User: How can a nanobody grip a sheet where aromatic and aliphatic side chains lie among charged ones? The target is a Flavobacteriaceae nicotinate-nucleotide adenylyltransferase.

Target: MVAFVVQLYAQDPIQLPEITVVAKNYKYLNQTDSKDATLPVKLLQQKVANYDVKSQDFYSENYDYYTVSFYIPEGKVFAEYDSEGNIIRTIERYKDIALPKEITSAILKRFPKWTITKDIYLIRYNEKDGSKMKYKIALENGMERLKVKLDGAGNFL

Starting nanobody: EVQLVESGGGLVQPGGSLRLSCAASGVTFSDYIMGWFRQAPGKGREFVATHLKIFGEGRTNYADSVKGRFTISRDNAGNSVYLQMNSLRAEDTAVYYCLFSVPVDADLGPPNNYWGQGTQVTVSS

Predicted starting complex, target first:
């Protein structure tokens, strides 16, 4: 096992310019970035995309992949990296963030007398299939309570 | 403190099957990794399979040497993982160790790992 890892390392092509480093995980950023995402979410996603697993003290050529967690007050990201530092998949969960206009409009149209009290934003990314987004929304109207789910496009689920 | 209880090892003929179990107690984390490593005599500990639980959902990973033959699964209600080992071969003979860990924290570094006592699997004709 160790010999195969060493052999792969020795055969790697020469390193490309700085643009190549950004491009390595640019697919993740393209797939998960939302135009309406708050700044803390965008900054966390950039930190995930730029994380250099190969530079870490725990890095070993013997491991095929690494699962790393990232935290902010608004939420958490779990990212799986291969031994070359490519993001294989991520799972992200944020609470009580600003919702996109498409989401708030869809909720207001269907539930005009209800108030949004909590939200959970979920993003799953896989390098093969891209991203899927989901919102879990808590609504209140007086003493009544309702929970709804929407996809990233604002369709109710 | 996390404690691991392993079971299911034993002696089996080539081509046979075994199911290993690992129950974790004292788990205070909602997101964690459980899995199996093995150690044959005179060799280092080798990755076999992991089950990563994140936000109530699971992801599995396997060593190439066991893909298609071994299946890791999780108890939906508990903190237990299972390793179904099919089409066993002599080279699968080893002590199998259960692992409990959590994902590496990008800022704080790797967590402590918890290991079971090991359970012997012997594949012999």
């Amino acid at each position: 096992m160790v010999a195969f890892v060493v052999q792969l390392y020795a055969q790697d092509p020469i390193q490309l310019p700085e643009i190549t480093v950004v491009a390595k995980n640019y697919k993740y950023l393209n797939q998960t970035d939302s135009k309406d995402a708050t700044l803390p979410v965008k900054l966390l996603q950039q930190k995930v995309a730029n994380y250099d697993v190969k530079s870490q003290d725990f890095y070993s050529e013997n491991y095929d992949y690494y699962t790393v967690s990232f935290y902010i007050p608004e939420g958490k990201v779990f990212a799986e990296y291969d031994s070359e530092g490519n993001i294989i998949r991520t799972i992200e969960r944020y609470k009580d963030i600003a919702l996109p206009k498409e989401i708030t409009s869809a909720i207001l149209k269907r539930f005009p007398k209800w108030t949004i009290t909590k939200d959970i934003y979920l993003i799953r990314y896989n390098e093969k299939d891209g991203s899927k987004m989901k919102y879990k929304i808590a609504l209140e109207n007086g003493m009544e309570r309702l929970k709804v789910k929407l996809d990233g496009a604002g369709n109710f689920l | 403190e996390v404690q691991l209880v392993e079971s299911g090892g034993g002696l089996v003929q080539p081509g046979g099957s075994l199911r290993l179990s690992c129950a974790a107690s004292g788990v205070t984390f909602s997101d964690y990794i459980m899995g199996w490593f093995r150690q044959a005599p005179g060799k280092g500990r080798e990755f076999v399979a992991t089950h990563l639980k994140i936000f109530g959902e699971g992801r599995t990973n396997y060593a190439d040497s066991v893909k298609g033959r071994f299946t890791i699964s999780r108890d939906n209600a508990g903190n237990s993982v299972y390793l179904q080992m099919n089409s066993l071969r002599a080279e699968d003979t080893a002590v199998y160790y259960c692992l409990f860990s959590v994902p590496v924290d990008a800022d704080l570094g790797p967590p402590n790992n918890y290991w079971g006592q090991g359970t012997q699997v012997t594949v012999s004709s």

Advisor: It must cover greasy patches while giving nearby polar groups partners or water. Every structure and binding effect here is computed rather than measured. Numbering is sequential along each chain, and all swaps are in the nanobody.

User: CDR3's Pro103 rests on target Thr67 and Phe78. What does alanine in place of Pro103 do?

Advisor: It is predicted to weaken binding relative to the start. No reliable pose emerges, but proline's ring may brace the loop.

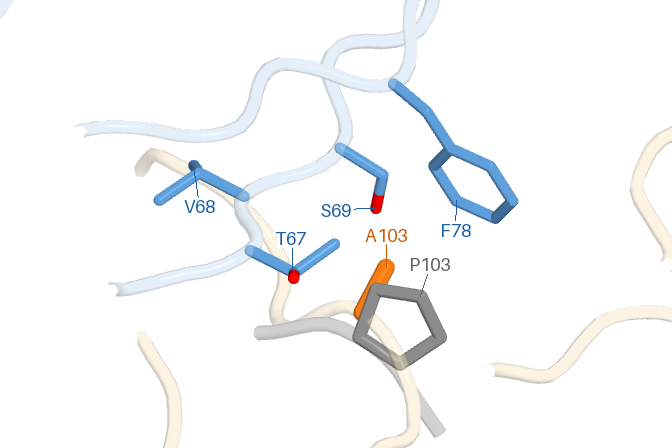
Alanine (orange) in place of Pro103 (gray), with target Thr67 and Phe78 in blue. Only one of the repeated predictions is pictured each time, with dashes for its possible hydrogen bonds; the description keeps to bonds found in a majority of the models.

User: And tryptophan in place of Arg59 with histidine in place of Asp105? CDR2's Arg59 pairs with target Glu80 beside Arg89, while Asp105 touches target Tyr71.

Advisor: Predicted binding is about the same, so the start remains the running best. Trp59 covers target Arg89, Thr90 and Ile91, and His105 hydrogen-bonds to target Ser69 and Tyr71. Their separate effects are unresolved.

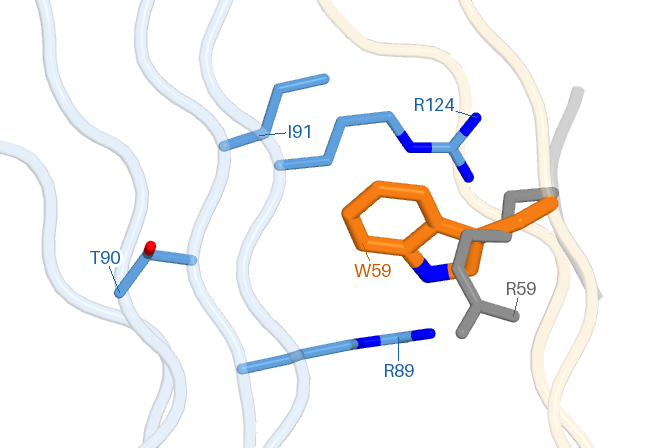
Tryptophan in place of Arg59, with target Arg89, Thr90 and Ile91.

User: What about serine in place of Pro103, over target Thr67 and Phe78, plus histidine in place of Asp107, which salt-bridges target Lys47?

Advisor: Together they are predicted to weaken binding, leaving the pose uncertain. A looser loop or the missing negative charge could be responsible.

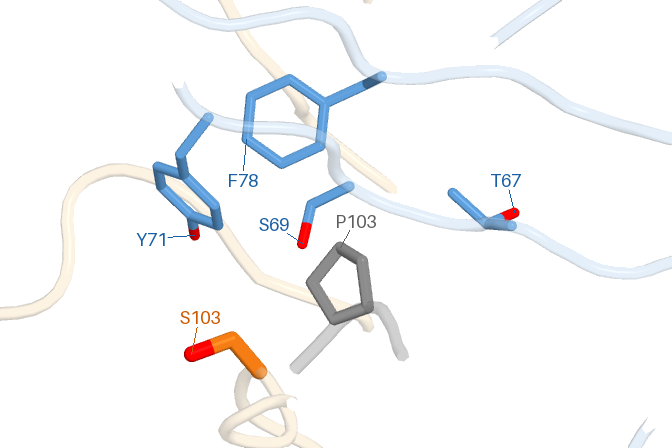
Serine in place of Pro103, with target Thr67 and Phe78.

User: CDR1's Asp31 pairs with target Lys76 and touches Phe78. How does tyrosine in place of Asp31 fare?

Advisor: Modelled binding hardly changes, and the swap is dropped. Tyr31 hydrogen-bonds to target Tyr71 and lies against it and Phe78, perhaps offsetting the lost salt bridge.

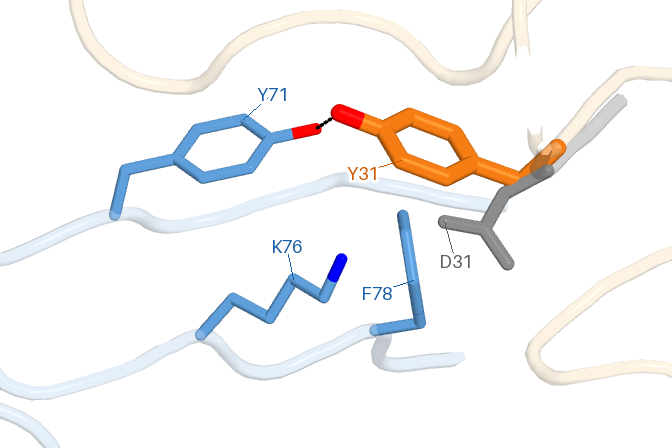
Tyrosine in place of Asp31, with target Tyr71, Lys76 and Phe78.

User: And isoleucine in place of Pro110, which leans on target Phe58 from CDR3?

Advisor: This is predicted to strengthen binding and becomes the running best. Ile110 makes no lasting contact, but the pose shifts, bringing Pro111 onto target Phe58 and Ile33 onto target Thr67. The benefit seems indirect.

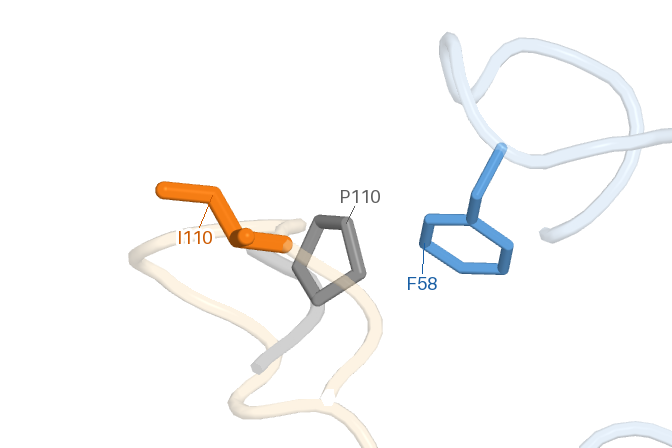
Isoleucine in place of Pro110, with target Phe58.

User: What of valine in place of Ile54 with leucine in place of Pro111? Ile54 covers target Phe78 and Ile91, and Pro111 now meets target Phe58.

Advisor: The pair is predicted to weaken binding greatly, and no dependable pose results. Either hydrophobic contact may be disturbed.

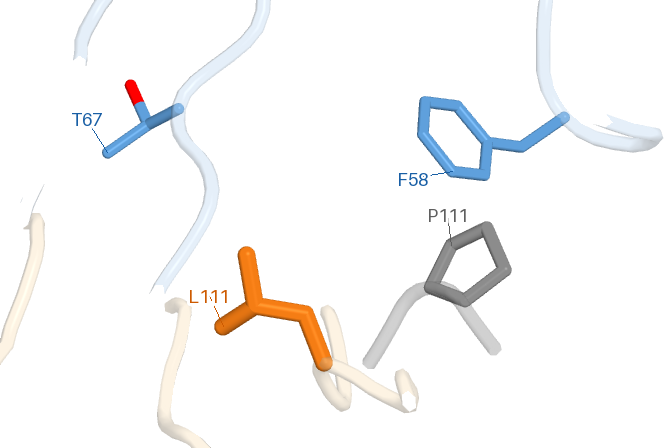
Leucine in place of Pro111, with target Phe58 and Thr67.

User: In the running best, Arg59 lies against target Arg89. What about tryptophan in place of Arg59 alone?

Advisor: It is predicted to strengthen binding and joins Ile110 in the running best. Trp59 spans target Phe78, Arg89, Thr90 and Ile91, while framework Thr60 and Asn61 hydrogen-bond to target Arg89 and Glu80, respectively. Broad packing probably replaces charge repulsion. Earlier, His105 or the loss of Arg59's salt bridge may have masked this benefit.

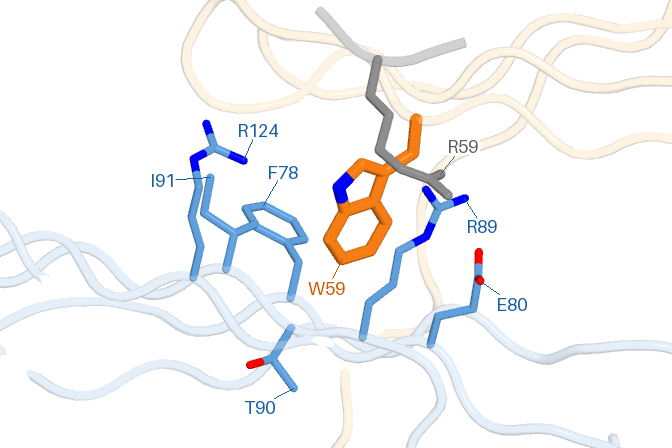
Tryptophan in place of Arg59, with target Phe78, Arg89, Thr90 and Ile91.

User: And leucine in place of Asp107, the partner of target Lys47?

Advisor: Predicted binding weakens sharply. Leu107 finds no steady partner, which suggests the salt bridge matters.

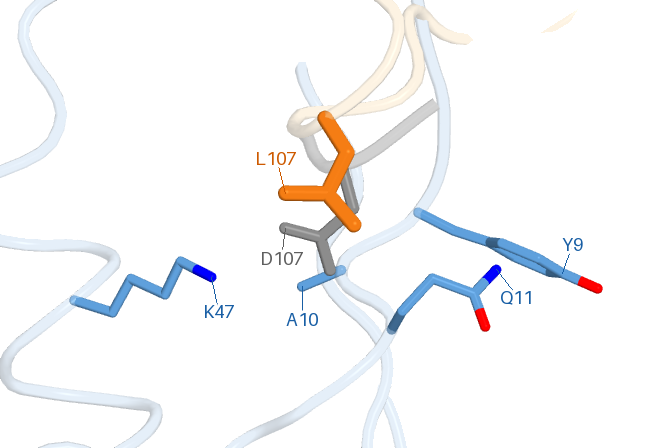
Leucine in place of Asp107, with target Gln11 and Lys47.

User: Asp105 sits against target Tyr71. What follows from lysine in place of Asp105?

Advisor: Binding is expected to weaken greatly. Lys105 still touches that tyrosine in a shifted pose, so the charge reversal may be the cost.

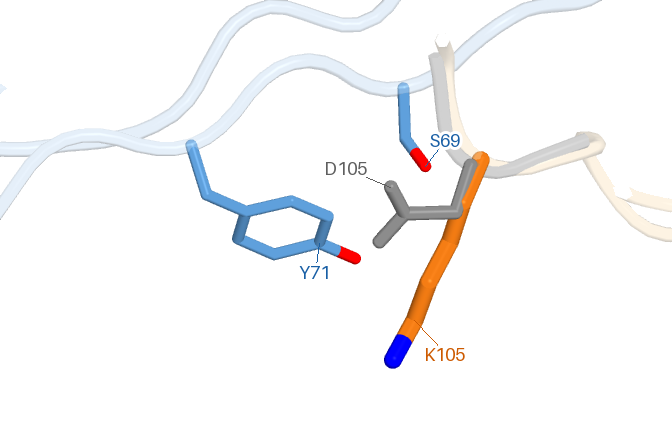
Lysine in place of Asp105, with target Ser69 and Tyr71.

User: Ala106 nestles against target Tyr51 and Phe70, its backbone bonded to target Ser69. What about valine in place of Ala106?

Advisor: That is predicted to weaken binding severely. Val106 keeps those contacts and adds target Val68, but the nanobody's Val104 loses its backbone hydrogen bond to target Thr67. The extra bulk may pry the paired backbones apart.

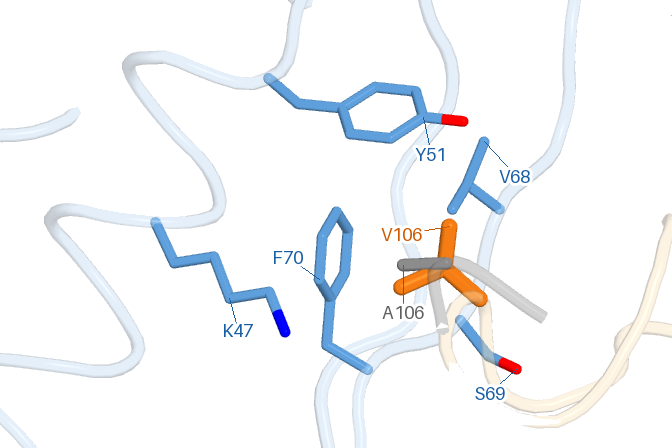
Valine in place of Ala106, with target Tyr51, Val68 and Phe70.

User: Suppose a design has glutamate in place of Asp31, by target Lys76 and Phe78, and phenylalanine in place of Asp105, by target Tyr71?

Advisor: Modelled binding is far weaker. Both new residues keep the old partners, salt bridge included, so the contacts do not explain it.

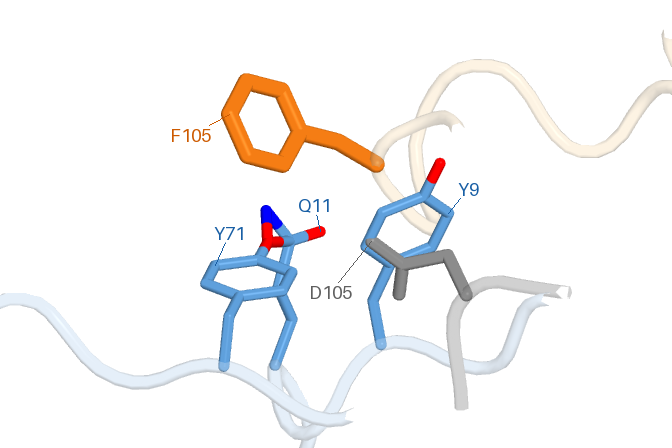
Phenylalanine in place of Asp105, with target Tyr9, Gln11 and Tyr71.

User: How about asparagine in place of Asp107, opposite target Lys47?

Advisor: It is predicted to weaken binding greatly. Asn107 has nearly the same shape yet holds no stable contact, pointing to charge as the requirement.

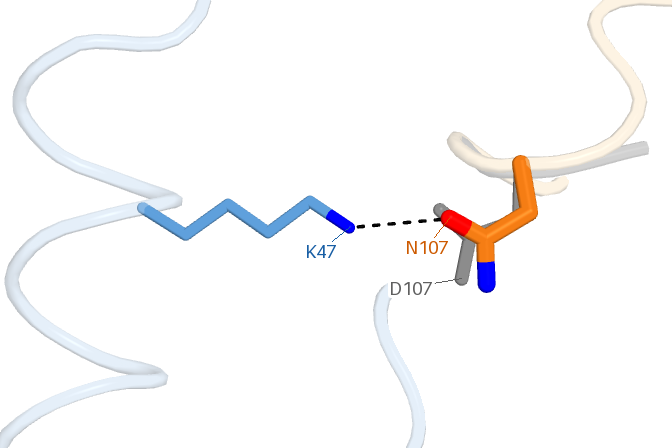
Asparagine in place of Asp107, with target Lys47.

User: What about glutamine in place of Phe55 with isoleucine in place of Val104? Phe55 touches target Lys76, Phe78 and Ile91 through Arg93. Val104 touches target Phe58 and Val68 and pairs with the backbone of Thr67 and Ser69.

Advisor: These swaps are predicted to strengthen binding greatly, and both enter the running best. Gln55 retains target Lys76, Phe78 and Ile91, while Ile104 retains target Phe58 and the backbone pairing. The pose shifts, setting framework Phe37 and Phe47 on target Tyr63 and Asp64, although Asp31 loses its salt bridge. The wider footprint may explain the gain, but neither swap can be credited alone.

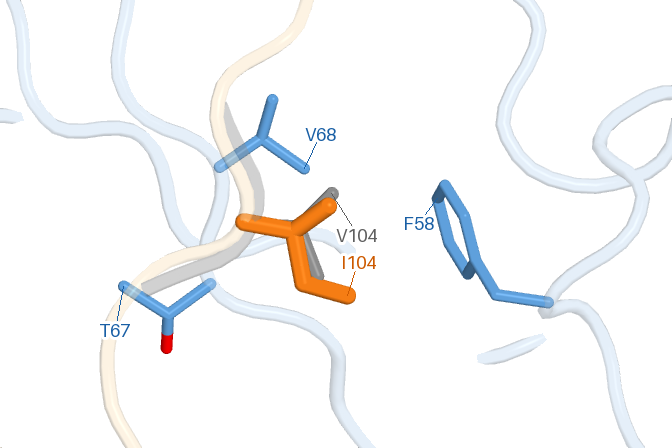
Isoleucine in place of Val104, with target Phe58, Thr67 and Val68.

User: And tyrosine in place of Gly58 with proline in place of Ile110? Neither old residue consistently touches the target.

Advisor: Predicted binding stays about level, so neither is kept. Tyr58 finds no regular partner, and Pro110 takes over target Phe58 from Pro111, possibly an even trade in this setting.

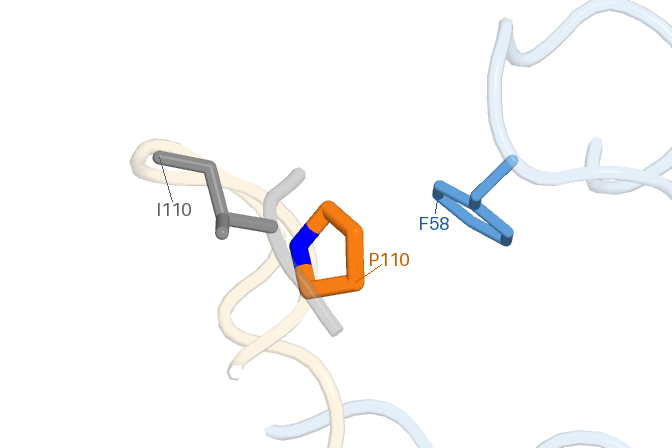
Proline in place of Ile110, with target Phe58.

User: What does tyrosine in place of Ala106 do against target Tyr51 and Phe70?

Advisor: It is expected to weaken binding sharply. There is no trustworthy pose, but the ring is probably too large.

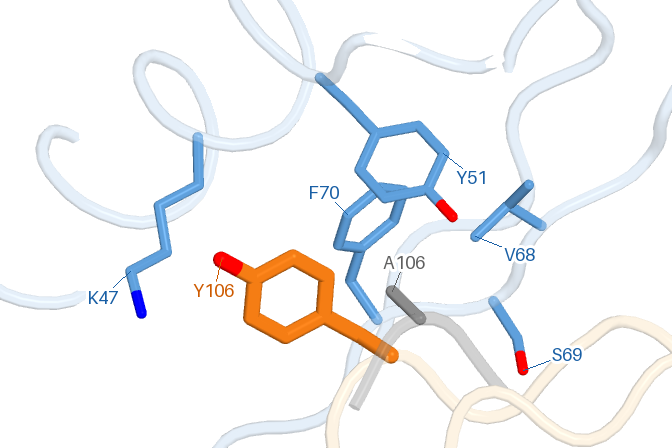
Tyrosine in place of Ala106, with target Tyr51 and Phe70.

User: CDR2's Glu57 touches target Ile91 and salt-bridges Arg124. What about lysine in place of Glu57?

Advisor: Computed binding weakens greatly, with no settled pose. An attraction has plausibly become a repulsion.

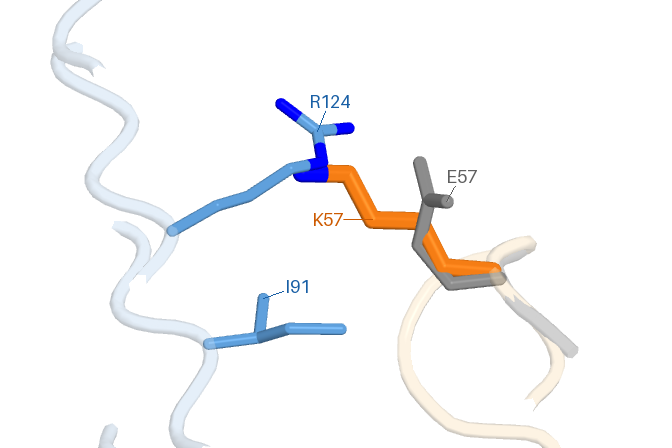
Lysine in place of Glu57, with target Ile91 and Arg124.

User: And glycine in place of Ala106, beside target Tyr51 and Phe70?

Advisor: This is predicted to weaken binding severely, leaving the pose unresolved. Losing the methyl group likely removes packing and loosens the backbone.

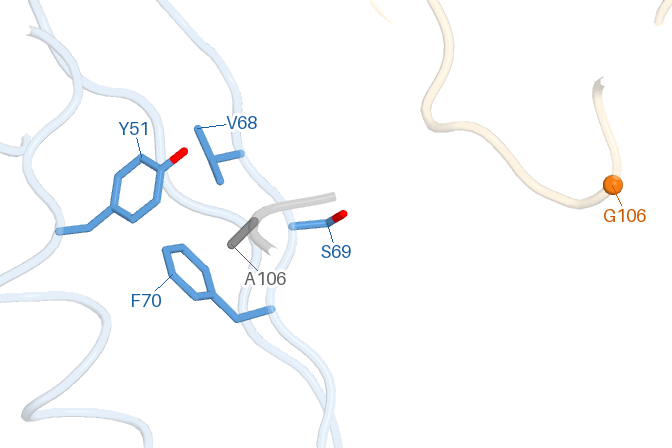
Glycine in place of Ala106, with target Tyr51, Ser69 and Phe70.

User: How does leucine in place of Ile54 fare on target Phe78 and Ile91?

Advisor: Predicted binding is much weaker. Leu54 keeps both and adds target Lys76, but framework Phe37 and Phe47 lose their hold on target Tyr63 through Tyr65. Different branching may tilt the nanobody.

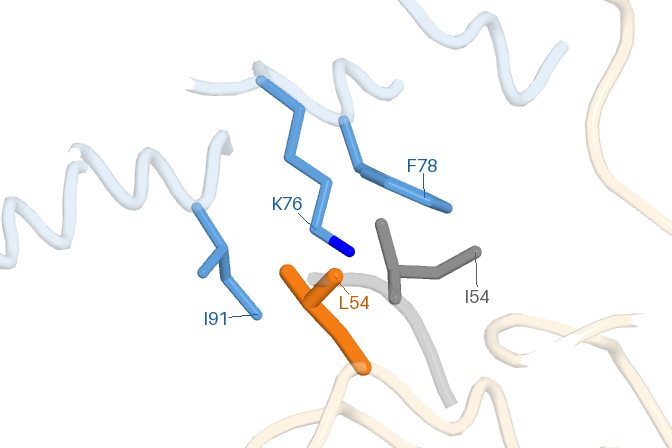
Leucine in place of Ile54, with target Lys76, Phe78 and Ile91.

User: Which design is best overall?

Advisor: The one with glutamine in place of Phe55, tryptophan in place of Arg59, isoleucine in place of Val104 and isoleucine in place of Pro110. It is predicted to bind far more strongly than the start, with a confidently modelled interface.

Its sequence: EVQLVESGGGLVQPGGSLRLSCAASGVTFSDYIMGWFRQAPGKGREFVATHLKIQGEGWTNYADSVKGRFTISRDNAGNSVYLQMNSLRAEDTAVYYCLFSVPIDADLGIPNNYWGQGTQVTVSS

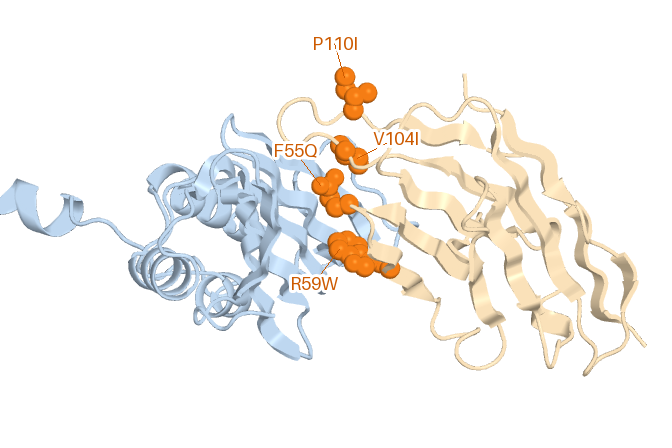
The whole complex, with the target pale blue, the nanobody pale orange and the swapped side chains as orange spheres.

User: So what does this target want from a binder?

Advisor: The predictions favor a CDR3 whose backbone pairs with target Thr67 and Ser69, with proline at 103, an aliphatic residue at 104 against target Phe58, and alanine at 106 against target Tyr51 and Phe70. In CDR2 they favor Ile54 on target Phe78 and Ile91 and a broad aromatic at 59 over target Arg89. Gln55 is supported only together with Ile104, in a pose where framework aromatics reach target Tyr63 and Asp64. Acidic side chains at 57 and 107 suit target Arg124 and Lys47.

They disfavor neutralizing Asp107, reversing the charge of Glu57 or Asp105, making Ala106 larger or smaller, and even changing the branching of Ile54.